# An antibody Fv interface with acylphosphatase

The target was acylphosphatase, with the sequence: MSDRPCRRFRVTGRVQGVWFRASTRREAERLGLSGRAVNLADGSVEVVAAGPQAALDALAAWLRRGPPMARVESVDAEDHPDPGMQGFETG

The starting binder was this antibody Fv: VH: EVQLVQSGAEVKKPGASVKVSCKASGYTITSGSMHWVRQAPGQGLEWIGGILPEYGVTKYRQKFQGRVTMTADTSTSTVYMELSSLRSEDTAVYYCARQITVEVRGKALKAIDVWGQGTLVTVSS VL: DVQVTQSPSSLSASVGDRVTITCRSSQSLLRADGNNVLSWYLHKPGKAPQLLIYEASNRASGVPDRFSGSGSGTDFTLTISSLQPEDFATYYCMQSLNEPLTFGQGTKVEIK

In silico complex, binder last:
């Protein structure tokens, strides 16, 4: 059932309070990805996304740029177990 | 010179809707976000919500959720706010205001710096 | 929601006076990058609000140097070093660290 490709991204920089999670949700939905974007206490954003590898690659590329008021310093990605989420949420 | 020019005053009856426009010039609206703020007679300033025009992503203050819609038309550099199910307590001056990034000593800071002239919306029986 | 509270609610002062307005936040406005996300505005009836200070202490372009902002965390101050006749207005602080964006209740400055 939950055997889709899935990645966890950790995005650092000025990425909170700049519409990052909301923009990530919009981009993930346009790419057909499920998952979540969550602000972490250290100022970074965690993104977990599941779906086709081509869509995950496109999301990864977008995350390095972010929305216009963000300043992304790094995006670290790793394979992640698919939690089976439907749709894309922010937290 | 950056300017935000809003549509003219409106008089509405309770239950109606109003759509206020905010036309930007002197900058690219996809470079930041646009916020809407109102001031009712004798009251302070109240944030309604905002939009990120690049993606059309919106955020609304909870009390307006379900009756406010913000949209952007980047081809005309115009942002809109529509408020429905109007009540007398919605009588206010409505302002649009842009938020952008300002570089200061290598840091990227944010400012809500340019405001529209305001649009008086009067809701009366 | 983050509440910001101004003091005083109103004041009367003469041209040339030093005026101090305070803003207290219910939560720290210090962002992880070390900046305090608090702004100050001047608002006159019939006019658009005017940005004076952004991120606690940065004077906006074109704002006279008699206006200054200070403070960190939960306590912030706007100072007008020498009040001028055009400084009659209501002043607002605003926090924009957390949504919803919230304004103080305003401080009306009247000249006597």
């Amino acid at each position: 059932m939950s055997d889709r490709p899935c990645r966890r991204f950790r995005v650092t920089g000025r990425v909170q309070g700049v519409w990052f999670r909301a923009s990530t949700r919009r981009e993930a939905e346009r790419l057909g990805l499920s998952g979540r974007a969550v602000n972490l206490a250290d100022g970074s954003v965690e993104v977990v996304a599941a779906g086709p590898q081509a869509a995950l690659d496109a999301l990864a590329a977008w995350l390095r740029r972010g929305p216009p008021m963000a300043r992304v310093e790094s995006v670290d990605a790793e394979d992640h177990p698919d939690p089976g989420m439907q749709g894309f949420e922010t937290g | 010179e950056v300017q935000l020019v809003q549509s003219g005053a409106e008089v509405k009856k309770p239950g109606a809707s109003v759509k206020v426009s905010c036309k930007a010039s002197g900058y690219t609206i996809t470079s930041g976000s646009m916020h809407w703020v109102r001031q009712a007679p004798g009251q302070g300033l109240e944030w309604i919500g905002g939009i990120l025009p690049e993606y059309g992503v919106t955020k609304y203050r909870q009390k307006f959720q379900g009756r406010v819609t913000m949209t952007a038309d980047t081809s005309t550099s115009t942002v809109y706010m529509e408020l429905s199910s109007l009540r007398s307590e919605d009588t206010a001056v409505y302002y649009c205001a842009r938020q952008i990034t300002v570089e200061v000593r290598g840091k990227a800071l944010k400012a809500i710096d340019v405001w529209g002239q305001g649009t008086l919306v009067t809701v009366s029986s | 929601d983050v509440q910001v509270t101004q003091s005083p609610s109103s004041l009367s002062a003469s041209v040339g006076d030093r005026v101090t307005i305070t803003c207290r936040s219910s939560q720290s406005l210090l962002r992880a990058d070390g900046n305090n996300v608090l702004s100050w505005y001047l608002h006159k009836p019939g006019k658009a609000p005017q940005l004076l200070i952004y991120e606690a202490s940065n004077r906006a372009s074109g704002v006279p140097d008699r206006f200054s902002g200070s403070g960190s965390g939960t306590d912030f101050t706007l100072t007008i070093s020498s009040l001028q006749p055009e400084d009659f207005a209501t002043y607002y602080c605003m926090q924009s660290l957390n949504e919803p964006l919230t304004f103080g209740q305003g401080t009306k400055v009247e000249i006597k």

The site was made mostly of loops, one bearing target Arg14, Gly17, Val18 and Trp19 and another Pro67, Pro68, Met69 and Arg71, with Asp42 on a third. Helices supplied Ala22, Ser23, Arg26 and Trp62. At the outset, heavy CDR-H2 lay against Trp19, the prolines and the helical residues, while CDR-H3 made polar contacts with Arg14, Gly17 and Arg71.

Binder residues are marked heavy or light and numbered sequentially along each chain; unmarked residues belong to the target. Each trial made one or two swaps in the template, the best design up to that point. All structures were modeled, and every effect on binding is a prediction drawn from them, not a measurement.

## The first two heavy-chain loops

Trial 1 combined heavy Gly32Leu/Tyr55Lys and gave a large predicted loss. Heavy Tyr55 had rested against Ser23, Arg26, Trp62 and Pro67, with hydrogen bonds to Arg26 and Trp62, while heavy Gly32 only grazed Met69. The variant could not be placed reliably on the target. Replacing a broad ring with a positive charge near Arg26 was plausibly costly, although the leucine may have contributed.

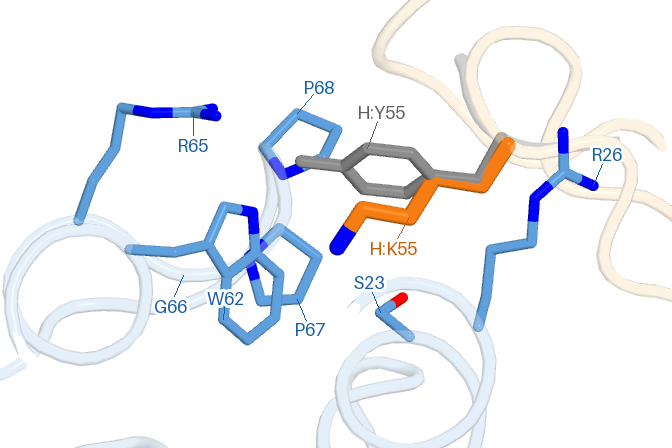
Heavy Tyr55Lys overlaid on the template's pose near target Ser23, Arg26, Trp62 and Pro67, with the old side chain gray, the new one orange and target residues blue. Dashes in these pictures mark polar contacts in a single prediction; the text counts only contacts that most of the models share.

In trial 2, heavy Gly32Arg/Leu52Tyr was computed to be strongly unfavorable. Heavy Leu52 had contacted Trp19 and Pro68, and no dependable pose emerged to show the new contacts. Both swaps added bulk, so crowding is a reasonable inference, but neither could be singled out.

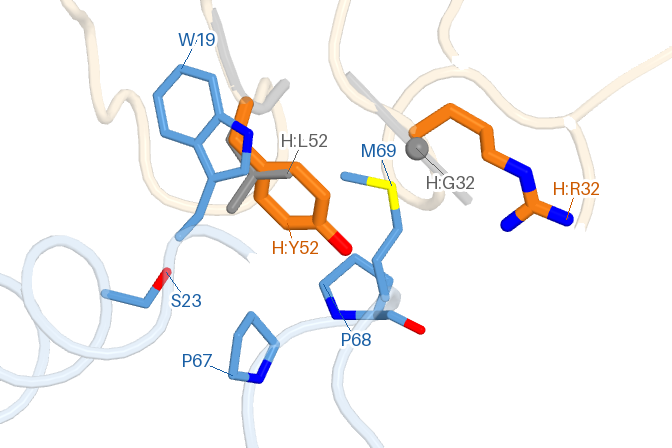
Heavy Gly32Arg/Leu52Tyr overlaid on the template's pose near target Trp19, Pro68 and Met69.

## The light-chain rim

Trial 3, light Arg31Met/Asn35Ser, produced a predicted gain and became the template. Neither original CDR-L1 residue had held a steady contact. Afterward, light Met31 brushed Arg14 and Gln16, light Ser35 brushed Arg14, and heavy Ala108 gained packing against Arg71. Such faint contacts explained little, though removing a positive charge near Arg14 may have eased repulsion.

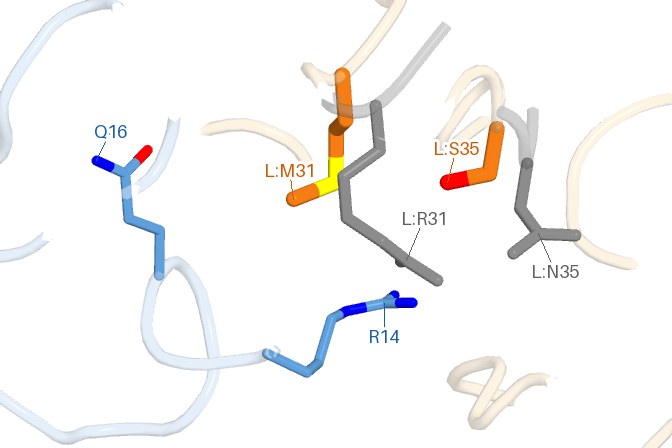
Light Arg31Met/Asn35Ser beside target Arg14 and Gln16.

## Around target Trp19

A large predicted loss followed heavy Lys59Met/Gln99Val in trial 4. Heavy Met59 kept the lysine's contact with Trp19 and added Ala22, but heavy Val99 no longer reached Met69. Light Ala32 gained packing on Asp42 and light Glu99 a hydrogen bond to Trp19. However, heavy Ala108 lost its hold on Arg14 and Arg71, and light Asp33 its salt bridge to Arg14. The short, branched valine may have unsettled CDR-H3, though it was not tested alone.

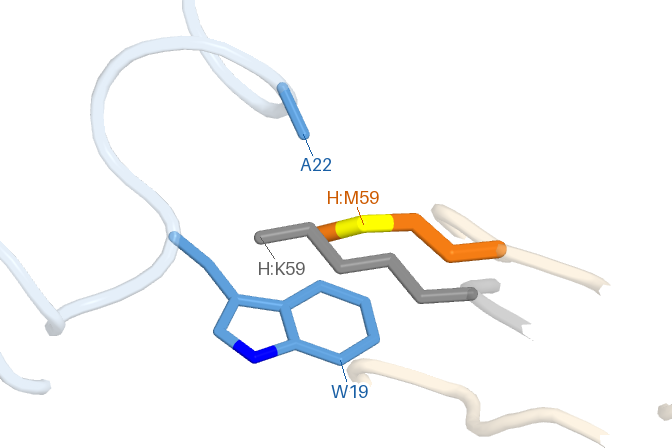
Heavy Lys59Met beside target Trp19 and Ala22.

Trial 5 made the single swap heavy Gly50Gln, which was computed to be highly unfavorable. The glycine had lain just within reach of Trp19, and the variant had no trustworthy pose. Since glycine lacks a side chain, the likely reading is that glutamine took up space needed by the target's indole ring or the surrounding binder residues.

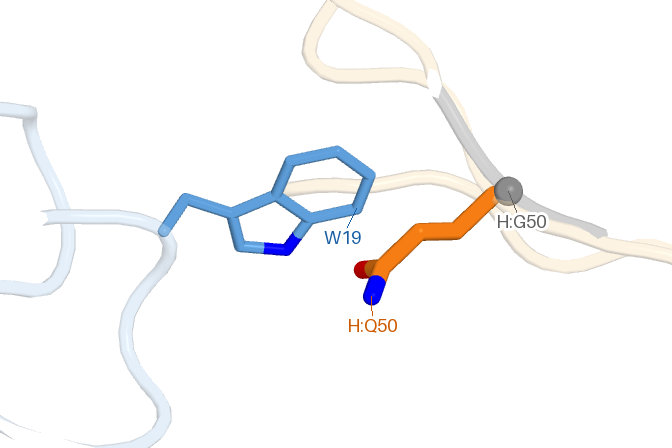
Heavy Gly50Gln overlaid on the template's pose beside target Trp19.

Heavy Val57Leu, in trial 6, was computed to be favorable and was carried forward. Valine had touched Trp19 and Arg26, whereas leucine lay against Trp19, Ala22 and Ser23. Its extra carbon probably let it fit the surface between the indole and the small helix residues more closely. The gain came even though light Asp33 lost its salt bridge to Arg14.

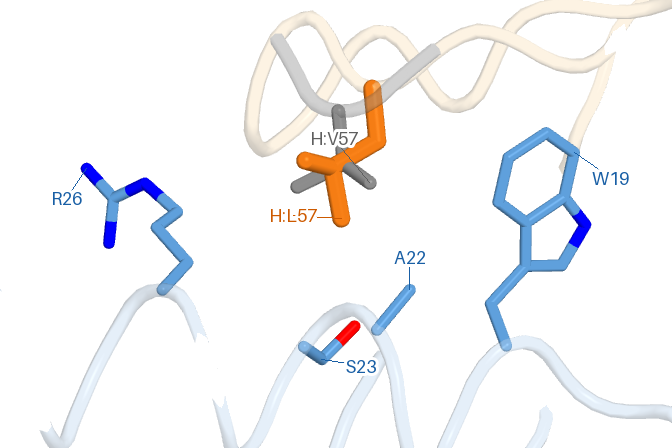
Heavy Val57Leu among target Trp19, Ala22, Ser23 and Arg26.

Trial 7 paired heavy Gly50Phe/Leu57Gly, for a large predicted loss. Heavy Phe50 reached Trp19 and Met69, but heavy Gly57 gave up the helix and scarcely met Trp19, and the binder adopted a different pose. The new ring may have displaced the target just as the leucine's support was removed.

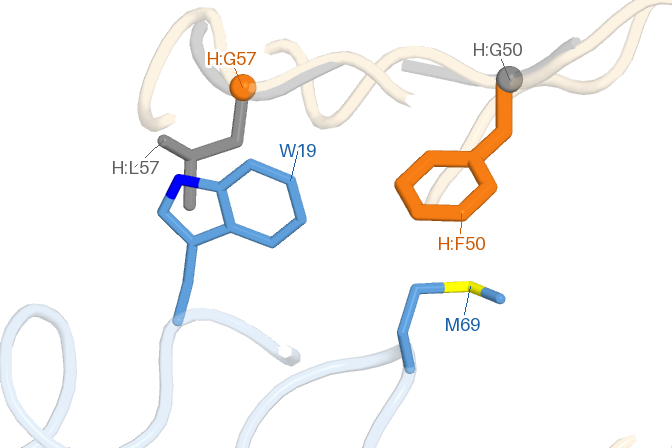
Heavy Gly50Phe/Leu57Gly near target Trp19 and Met69, with the template overlaid on the variant's pose.

With heavy Leu52Ile/Leu57Met, trial 8 was computed to be strongly unfavorable. Both leucines had bordered Trp19, with heavy Leu57 also covering Ala22 and Ser23. The variant's placement was too uncertain for contacts to explain the result. Isoleucine branches closer to the backbone than leucine, which can matter in a tight space.

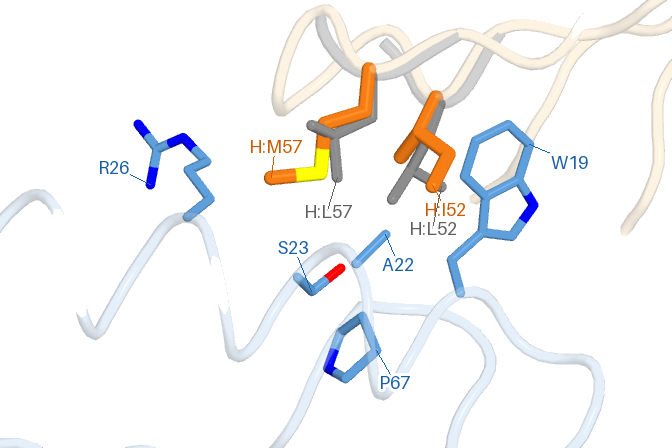
Heavy Leu52Ile/Leu57Met overlaid on the template's pose near target Trp19, Ala22 and Ser23.

## From the heavy-chain edge to target Arg14

Trial 9, heavy Thr28Asn, was predicted to be neutral, and the template was kept. Neither residue at this CDR-H1 position engaged the target steadily. Light Met31 lost a contact with Gln16 at no evident cost.

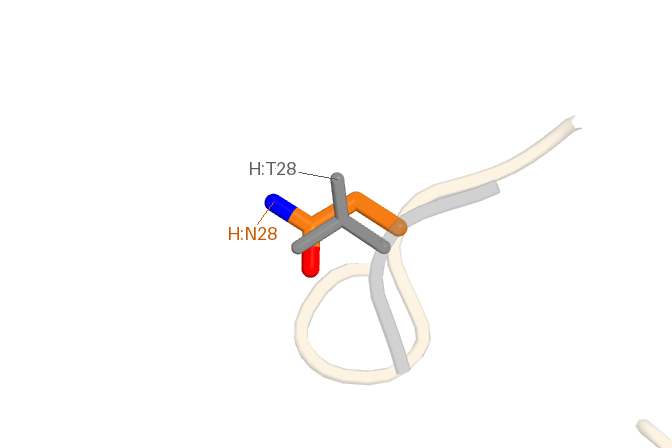
Heavy Thr28Asn, with no target residue near enough to be drawn.

Trial 10 joined heavy Leu57Trp/light Glu55Met and returned a large predicted loss. The swaps removed a leucine fitted against Trp19 and the helix, and a glutamate that formed a salt bridge with Arg14. No reliable pose was found. Tryptophan may have been too large for the leucine's place, but its effect could not be separated from the lost charge.

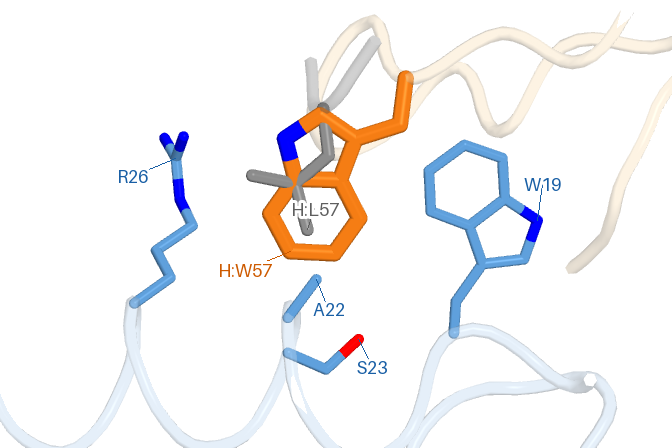
Heavy Leu57Trp among target Trp19, Ala22, Ser23 and Arg26.

In trial 11, heavy Lys110Leu/light Glu55Trp brought a predicted gain, and both swaps entered the template. Heavy Lys110 had hydrogen-bonded to the Gly17 backbone and touched Met69; the leucine settled on Val18 instead. Light Trp55 lay against Arg14 in place of the glutamate's salt bridge, while light Asp33 regained its own bridge to that arginine. Heavy Ser33 added a contact with Met69, and light Met31 lost the one with Gln16. Leucine suits a nonpolar neighbor, and an aromatic ring plus a carboxylate suits arginine's flat, charged group, so either swap may have helped.

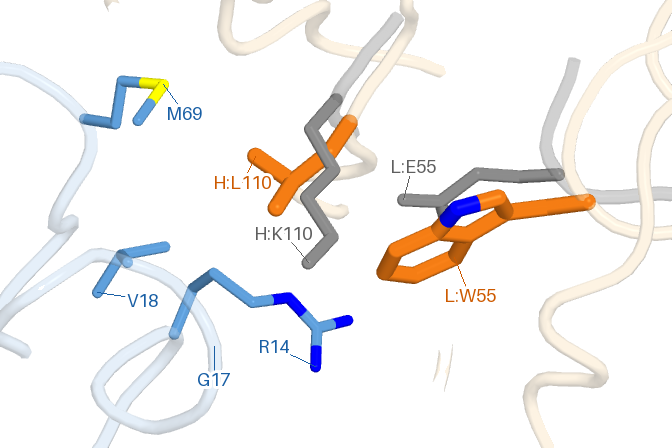
Heavy Lys110Leu/light Glu55Trp with target Arg14, Gly17, Val18 and Met69.

Heavy Ala108Ser/light Asp33Asn was computed to be unfavorable in trial 12. The serine preserved the backbone hydrogen bond to Arg14 but not alanine's packing on Arg14 and Arg71, and the uncharged asparagine lost the salt bridge. Heavy Ser33, Gln99 and Thr101 all let go of Met69, although heavy Leu110 picked up Arg14 and Met69. Two modest chemical changes thus appeared to loosen contacts on both main target loops.

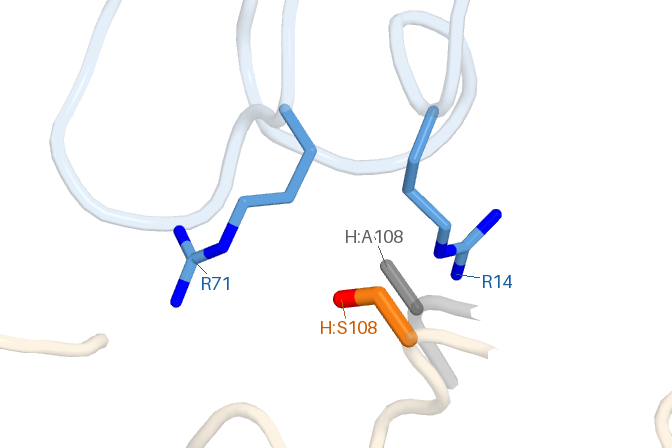
Heavy Ala108Ser beside target Arg14 and Arg71.

## The helical face and the Met69 loop

Trial 13 introduced heavy Glu54Phe/Leu57Met with little predicted change, and neither swap was retained. Phenylalanine met Pro68 as glutamate had, and methionine reproduced leucine's contacts with Trp19, Ala22 and Ser23. Heavy Tyr55 gained a hydrogen bond to Glu27 and lost contact with Pro67. The apparent tolerance of methionine suggested that heavy Leu52Ile had been the more damaging swap in trial 8.

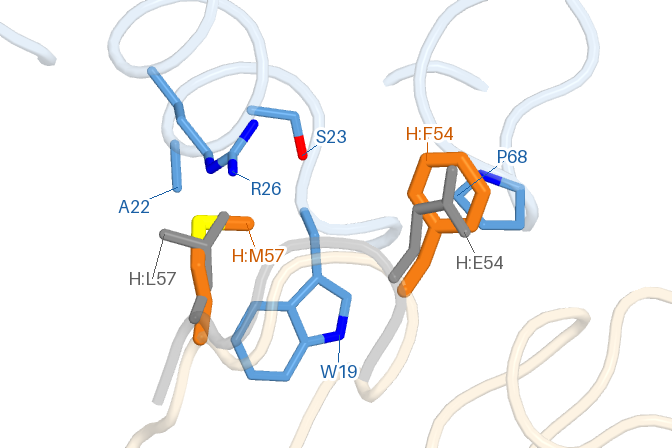
Heavy Glu54Phe/Leu57Met with target Trp19, Ala22, Ser23 and Pro68.

For heavy Gly32Ser/light Met31Gln, in trial 14, the computed effect was roughly neutral, leaving the template unchanged. Heavy Ser32 skimmed Met69, where glycine had skimmed both Pro68 and Met69, and light Gln31 stayed as marginal to Arg14 as methionine had been. The gain in trial 3 therefore seemed not to require methionine itself.

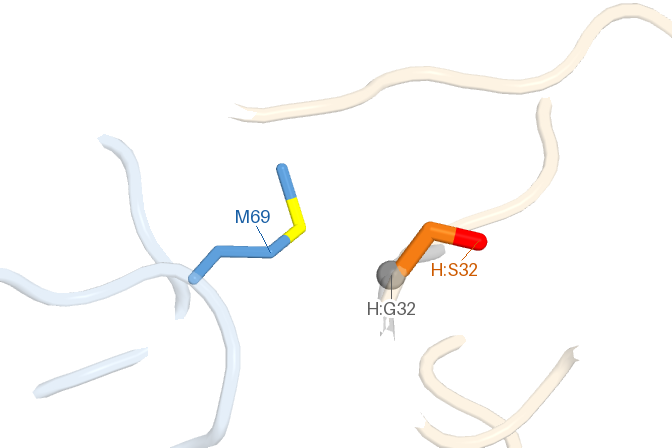
Heavy Gly32Ser beside target Met69.

Trial 15, heavy Thr101Ala/light Asp33Asn, gave a large predicted loss. Heavy Thr101 had hydrogen-bonded to the Met69 backbone and leaned on Arg71; alanine, lacking the hydroxyl, made only glancing contact with Arg14 and Met69. Arg14 lost both the salt bridge and its packing with light Trp55. Met69 lost heavy Ser33 and Gln99 while gaining heavy Leu110, and heavy Leu57 reached Arg26. Because trial 12 shared the light-chain swap and cost less, the threonine swap was probably more harmful than heavy Ala108Ser.

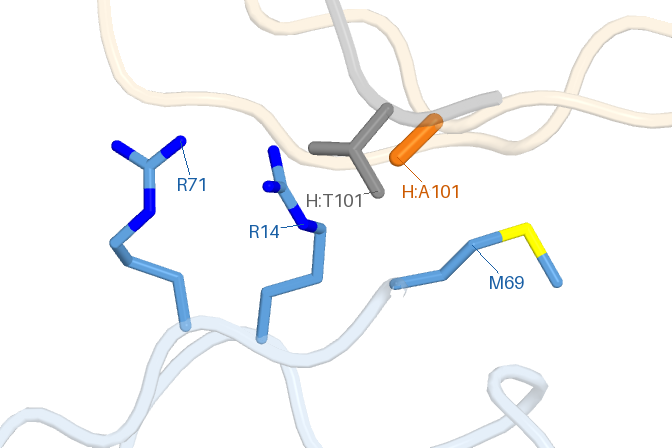
Heavy Thr101Ala among target Arg14, Met69 and Arg71.

The swaps of trial 16, heavy Leu57Pro/light Met31Leu, were computed to be highly unfavorable. Proline still touched Trp19 and Ala22 and exchanged Ser23 for Arg26. Light Leu31 remained at the fringe of Arg14, and light Ala32 parted from Asp42. These small shifts did not account for so large a loss; proline's constrained backbone may have strained CDR-H2.

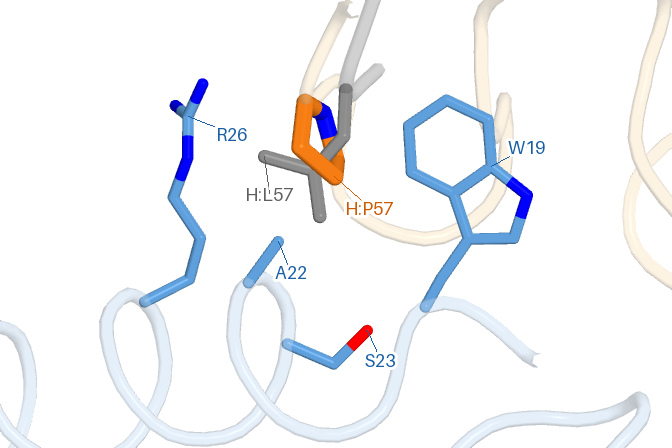
Heavy Leu57Pro among target Trp19, Ala22, Ser23 and Arg26.

Trial 17 tested heavy Ser33Met/Gln99Met, and the predicted loss was large. Heavy Met33 kept serine's contacts with Trp19 and Met69 and added Val18, while heavy Met99 stayed on Met69. Heavy Leu52 also reached Pro68, heavy Leu110 reached Met69, and light Glu99 hydrogen-bonded to Trp19. The contacts offered no explanation, and more of them did not mean better predicted binding. The original polar residues may have helped to shape the binder's own loops.

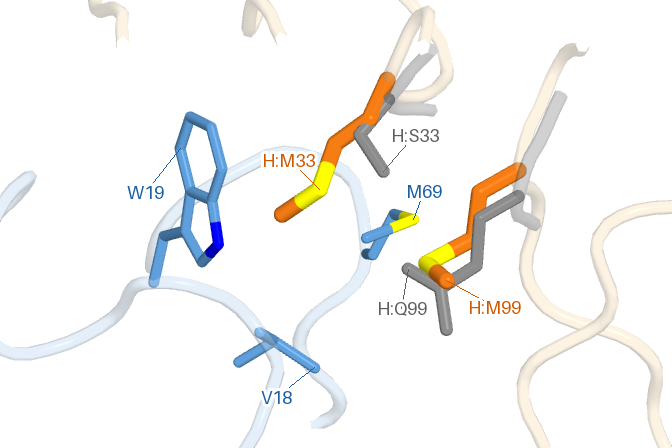
Heavy Ser33Met/Gln99Met with target Val18, Trp19 and Met69.

In trial 18, heavy Thr101Asn/light Asp33Ser was computed to be strongly unfavorable. Asparagine kept the hydrogen bond to the Met69 backbone, packed against that residue and bonded to Arg14, but left Arg71. Light Ser33 made no lasting contact, and light Trp55 came away from Arg14. Met69 again traded heavy Ser33 and Gln99 for heavy Leu110. A new hydrogen bond apparently could not replace the lost salt bridge and packing.

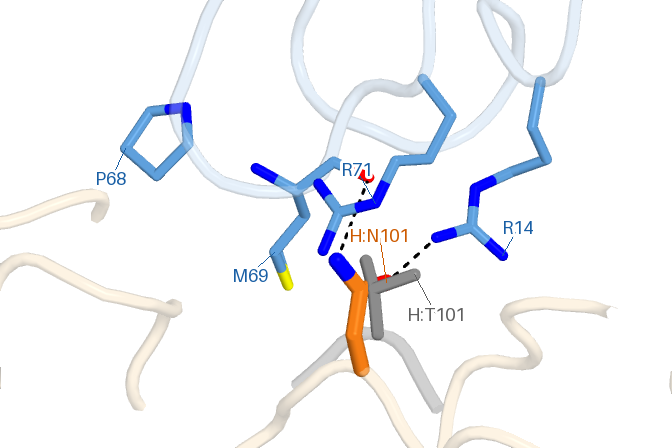
Heavy Thr101Asn among target Arg14, Pro68, Met69 and Arg71.

## The interface as a whole

The best design was the template from trial 11, carrying heavy Val57Leu/Lys110Leu and light Arg31Met/Asn35Ser/Glu55Trp. It showed a large predicted gain over the start, and its interface was modeled with confidence.

Its sequence was: VH: EVQLVQSGAEVKKPGASVKVSCKASGYTITSGSMHWVRQAPGQGLEWIGGILPEYGLTKYRQKFQGRVTMTADTSTSTVYMELSSLRSEDTAVYYCARQITVEVRGKALLAIDVWGQGTLVTVSS VL: DVQVTQSPSSLSASVGDRVTITCRSSQSLLMADGSNVLSWYLHKPGKAPQLLIYWASNRASGVPDRFSGSGSGTDFTLTISSLQPEDFATYYCMQSLNEPLTFGQGTKVEIK

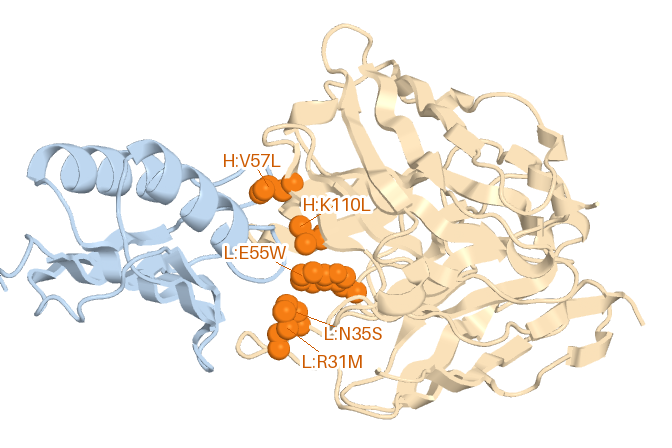
The whole final complex, with the target pale blue, the binder pale orange and side chains that differ from the start as orange spheres.

Around Trp19 and the helical face, the predictions favored closely fitted packing: a flexible, medium-sized nonpolar residue at heavy 57, either leucine or methionine, and the space left by heavy Gly50. Heavy Leu52, Tyr55 and Lys59 appeared worth keeping, although each was changed only as part of a pair. Glycine, proline and tryptophan at heavy 57 all accompanied large predicted losses.

Around Arg14, the predictions favored an acid at light 33, an aromatic ring at light 55 together with leucine at heavy 110 against Val18, and alanine at heavy 108. At the Met69 loop they favored the existing polar residues, heavy Ser33, Gln99 and Thr101, with the threonine serving both the Met69 backbone and Arg71. These preferences also rested on paired swaps.

The margins allowed more freedom, accepting asparagine at heavy 28, serine at heavy 32, phenylalanine at heavy 54 and glutamine at light 31. The changes the predictions argued against were bulk at heavy 50 and possibly heavy 32 and 33, a different shape at heavy 52, and removal of the light Asp33 charge beside target Arg14.